# Mutating a helical minibinder against bacterial Ycf40

A valine just ahead of the glycine tail of the target, the bacterial Ycf40 protein, lay where side chains from the first and fourth helices of a 90-residue minibinder converged. Around it were other hydrophobic residues, bordered by charged and polar ones. Every structure and binding effect described here was computed, and none was measured.

Target sequence: MVETVRVNGEERTFAPGTTVSAMLAQLALEPRLLVIERNGDILHRQDWEQTTVAPGDRFEIVTVVGGG

Starting binder sequence: DLIKLTKASPEDRANAEKLLQRILRHLKKHGVSEELRNELTENFERMLEGTASTGEMKRFIERVGKESADGKRIATAFLEIMMELHEHLQ

Each mutant was compared with its parent, the best design at that point. All mutations were in the binder.

## 1. D12V

D12V was predicted to strengthen binding. On helix 1, the aspartate had rested against target V65 and hydrogen-bonded to the backbone of G66, whereas valine only grazed V64, V65 and G66. Removing a charge beside this nonpolar loop may have been worth more than the hydrogen bond. The mutant became the parent.

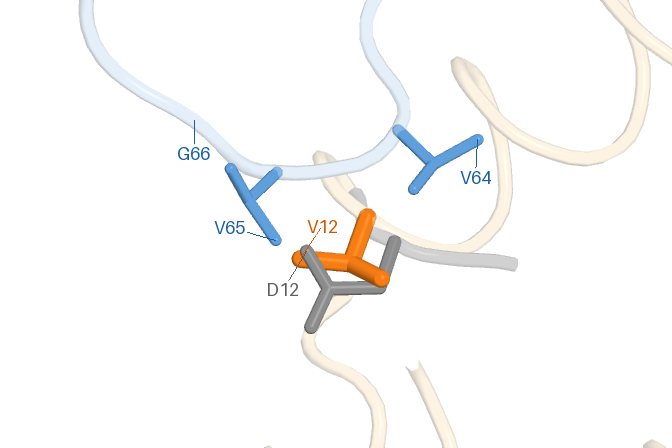
D12V, with the old side chain in gray, the new one in orange and target V64, V65 and G66 in blue. Dashes in these pictures mark polar contacts in a single prediction; the text goes by what most predictions agree on, which may be fewer bonds.

## 2. H26Y

Predicted binding weakened with H26Y. Like the helix 1 histidine, tyrosine hydrogen-bonded to target E37 and lay against E37, D41 and I42. It also reached G40 and bonded to its backbone. These contacts did not explain the loss, although the longer ring may have fitted less comfortably. H26 stayed.

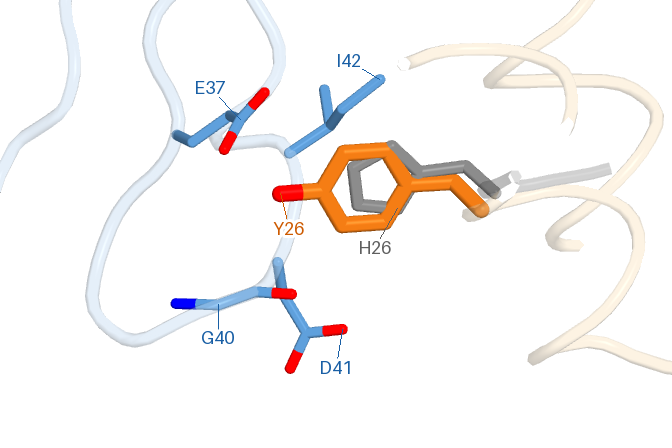
H26Y beside target E37, G40, D41 and I42.

## 3. N15W

N15W, in helix 1, was predicted to weaken binding and was dropped. Tryptophan kept the asparagine's contact with target V64, spread onto V62 and T63, and hydrogen-bonded to the T63 backbone. However, binder L19 and I81 both lost contact with target V64, and binder H26 lost its packing against target E37. The bulky indole seemed to gain its contacts by displacing others.

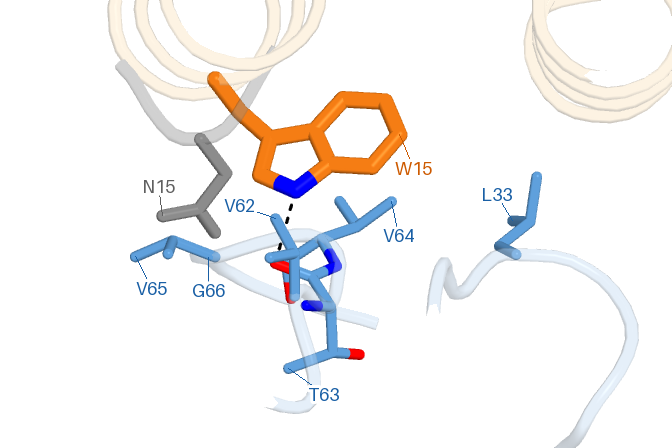
N15W with target L33 and the stretch from V62 to G66.

## 4. R73K

R73K left predicted binding about the same. At this helix 4 position, arginine and lysine both leaned on target H44, as might be expected of two long, positively charged side chains. The parent was retained.

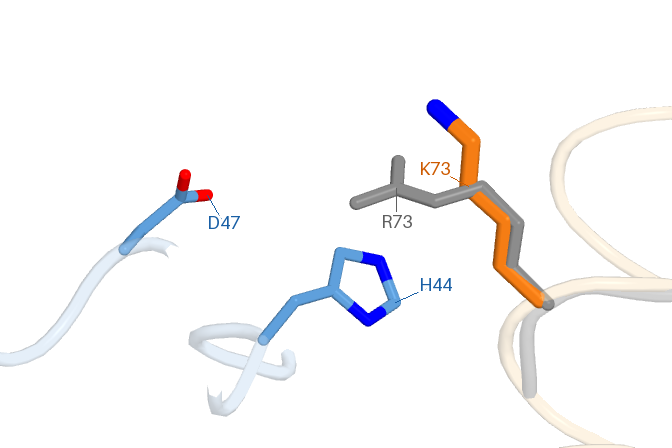
R73K near target H44 and D47.

## 5. E84A

E84A was predicted to strengthen binding greatly. The helix 4 glutamate had formed a salt bridge with target R32, and alanine simply sat against that arginine. Elsewhere, binder E87 took over the bridge to R32, binder E80 paired with target R45, and binder N15 gained a hydrogen bond to the backbone of target V64.

A small side chain here probably let the binder settle into a better arrangement, so that giving up a salt bridge benefited the wider interface. E84A was carried forward.

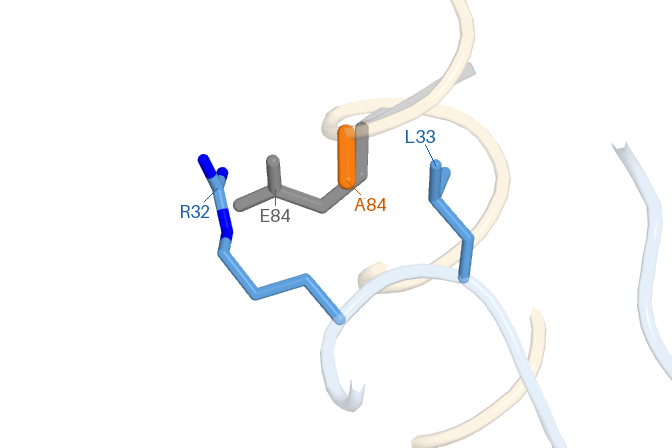
E84A alongside target R32 and L33.

## 6. E80Y

With E80Y, predicted binding hardly moved. The helix 4 glutamate's salt bridge to target R45 disappeared, and tyrosine found no lasting partner on the target. That bridge therefore seemed dispensable, and unlikely to account alone for the effect of E84A. The parent kept E80.

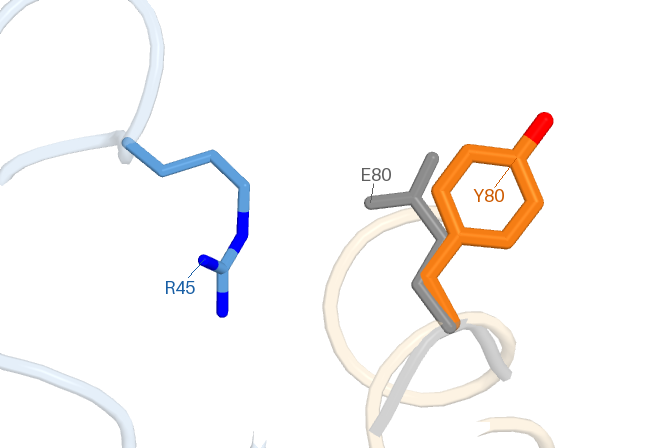
E80Y and target R45.

## 7. H88F

H88F made no appreciable difference to predicted binding and was not adopted. Near the end of helix 4, histidine had touched target L33, while phenylalanine met V65 instead. Exchanging one hydrophobic partner for another appeared to be an even trade.

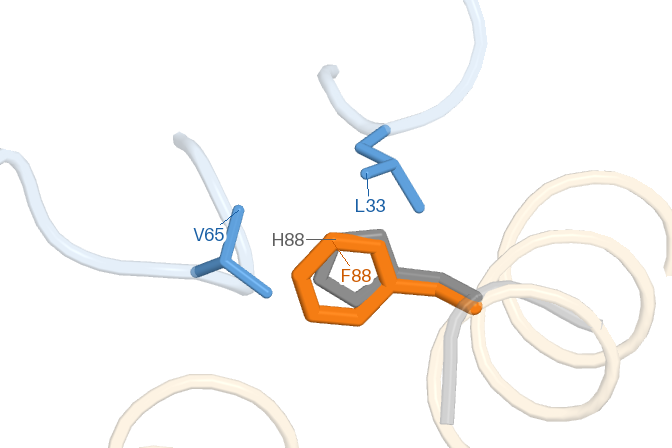
H88F with target L33 and V65.

## 8. R73F/I74V

The double mutant R73F/I74V was predicted to weaken binding. Both helix 4 positions kept their partners, target H44 for residue 73 and target I42 for residue 74, so the contacts gave no clear cause. A rigid ring replacing a flexible, charged chain could have been responsible, as could the shorter reach of valine. Neither mutation was kept.

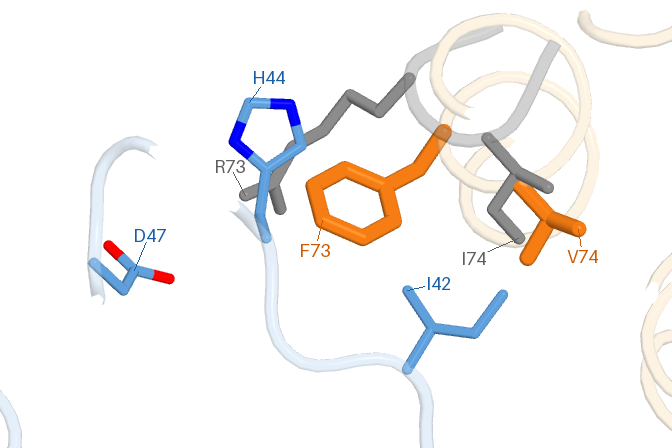
R73F/I74V near target I42, H44 and D47.

## 9. A16S/D70E

Together, A16S/D70E strengthened predicted binding. On helix 1, serine brushed target V64 as lightly as alanine had. On helix 4, the aspartate had made no stable contact with the target, but glutamate hydrogen-bonded to H44, while binder I74 lost contact with target I42.

The extra methylene of glutamate plausibly brought its carboxylate within reach of the histidine. Neither mutation was tried alone, however, so the gain belonged to the pair, and both entered the parent.

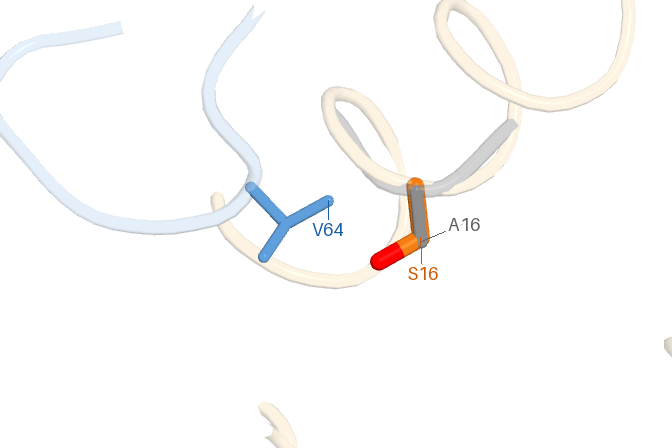
A16S next to target V64.

## 10. L19A

L19A was predicted to leave binding essentially unchanged. The helix 1 leucine had covered target V35, V62 and V64, which alanine could scarcely reach. A new salt bridge between binder R25 and target E37 may have offset the lost hydrophobic packing. L19 remained in the parent.

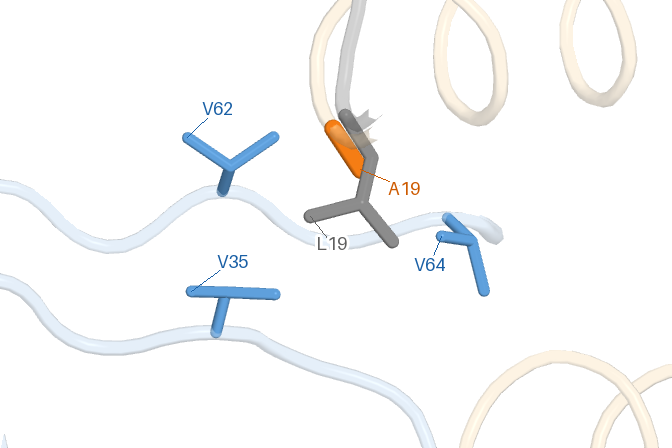
L19A facing target V35, V62 and V64.

## 11. R73M

Predicted binding held level with R73M, and the parent stood. In this background, arginine both lay against target H44 and formed a salt bridge with D47. Methionine preserved only the H44 contact. Taken with R73K, this suggested that a long, flexible chain was enough here and that its charge mattered little.

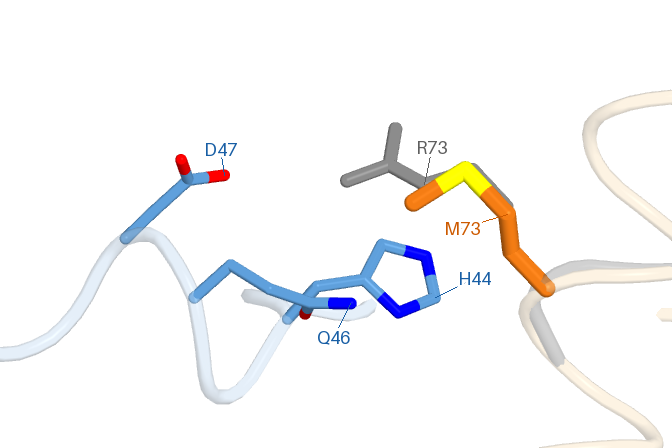
R73M with target H44, Q46 and D47.

## 12. R22F/L85K

R22F/L85K weakened predicted binding and was set aside. On helix 1, phenylalanine retained the arginine's contacts with target E37 and V62 and added V35 and I42, but lost the salt bridge to E37. On helix 4, lysine touched target L33 as well as the leucine's partner, V64. Binder I74 also regained contact with target I42.

Either mutation could have been costly, since one took a countercharge away from a target glutamate and the other placed a charge beside hydrophobic residues. This mutant could not separate the two.

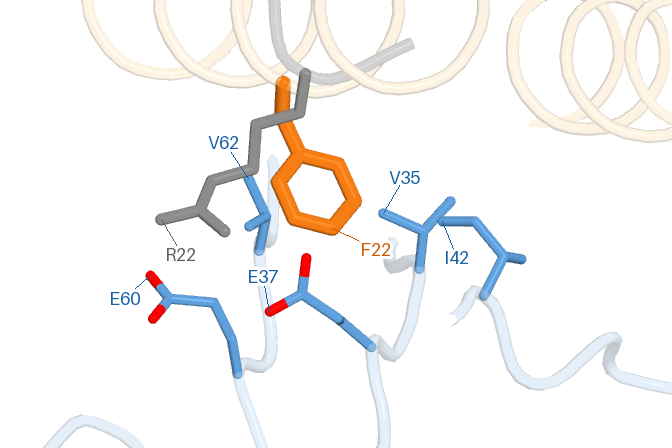
R22F among target V35, E37, I42, E60 and V62.

## 13. I81L

I81L had little effect on predicted binding. From helix 4, leucine nestled against target L33, L34, V35 and V64 just as isoleucine had, consistent with their equal size. Binder V12 gained firmer contact with target V65, and binder R25 formed a salt bridge with target E37, without evident net benefit. The parent was unchanged.

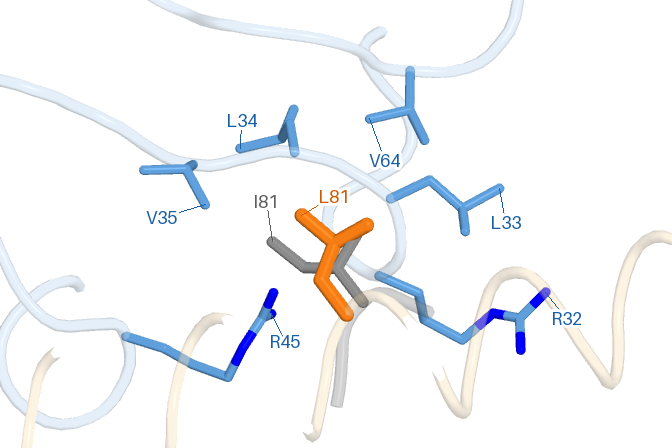
I81L with target R32, L33, L34, V35, R45 and V64.

## 14. I81W

I81W was predicted to weaken binding severely. Tryptophan kept all the isoleucine's target partners, added T63 and hydrogen-bonded to the backbone of L33. The contacts alone did not account for so large a loss. A likely reading was that the indole was too big for this central position and strained the fit around it. The mutant was discarded.

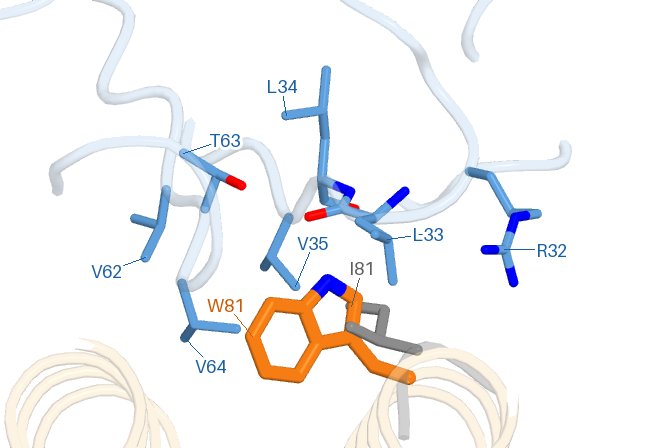
I81W amid target R32 to V35 and V62 to V64.

## 15. I81V

Binding was predicted to strengthen with I81V. Valine held on to target L33, L34 and V64 but gave up the isoleucine's contact with V35. Since leucine had been neutral and tryptophan very unfavorable, the series pointed to limited room, where a smaller hydrophobic side chain might let helix 4 sit more easily. This mutant became the parent.

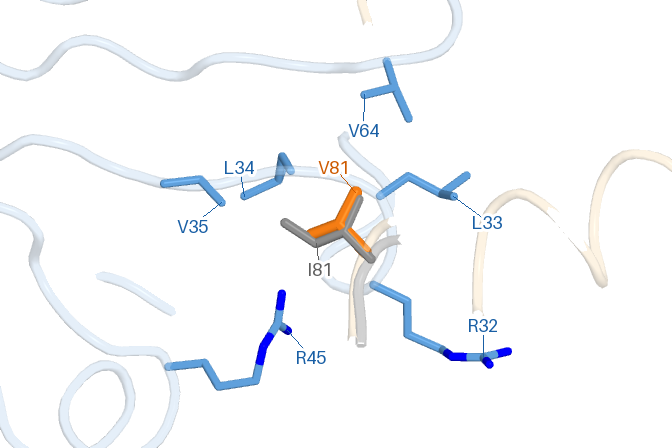
I81V beside target R32, L33, L34, V35, R45 and V64.

## 16. E11A

E11A produced no real change in predicted binding and was not carried forward. The helix 1 glutamate had only skimmed target G66 and G67, and alanine made no persistent contact. The position appeared too peripheral to matter much.

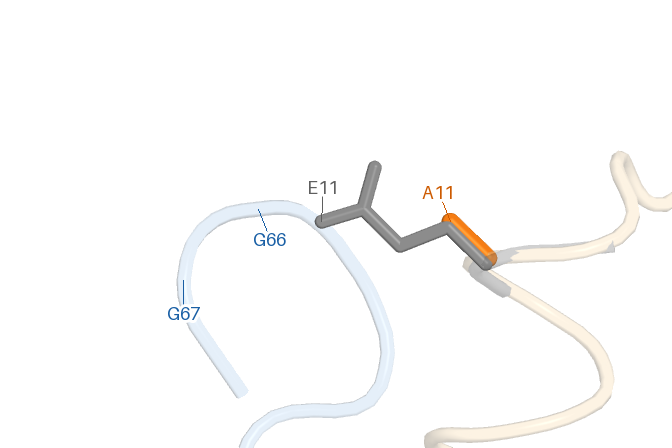
E11A near target G66 and G67.

## The resulting design

The best design overall carried D12V/A16S/D70E/I81V/E84A. It was predicted to bind far more strongly than the starting binder, and its interface was modelled with confidence.

Final binder sequence: DLIKLTKASPEVRANSEKLLQRILRHLKKHGVSEELRNELTENFERMLEGTASTGEMKRFIERVGKESAEGKRIATAFLEVMMALHEHLQ

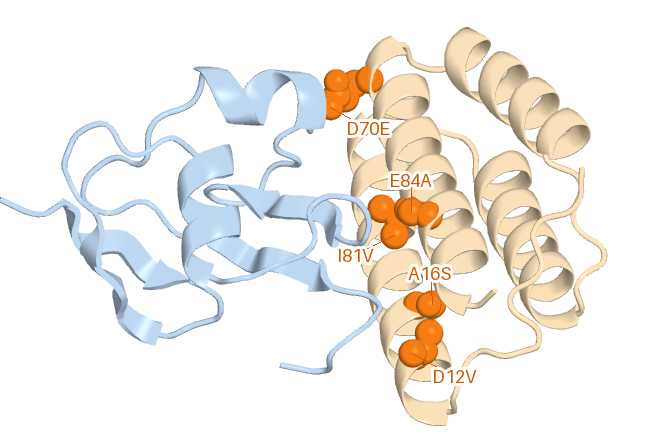
The final complex, with the target in pale blue, the binder in pale orange and the side chains that differ from the start as orange spheres.

## What the predictions favored

The predictions favored compact, nonpolar side chains along the target surface formed by R32 to V35 and V62 to V65. In the binder, that meant valine at 81 against target L33, L34 and V64, alanine at 84 against target R32, and valine at 12 beside target V65. Binder N15, L19 and L85 also surrounded target V64, although position 19 tolerated alanine.

Around this center, the favored design matched the target's polar groups. Binder R22 and H26 engaged target E37, binder K29 paired with target D41, and binder E87 with target R32. Binder E70, favored jointly with S16, hydrogen-bonded to target H44. Binder position 73 accepted arginine, lysine or methionine, and positions 11, 80 and 88 were indifferent to the replacements tried.

The predictions argued against tryptophan at binder position 81 above all, and against keeping glutamate at 84. They also disfavored tryptophan at 15, tyrosine at 26, and the pairs R73F/I74V and R22F/L85K. Larger aromatic residues often touched more of this target without strengthening predicted binding, so a good fit appeared to matter more than added contact.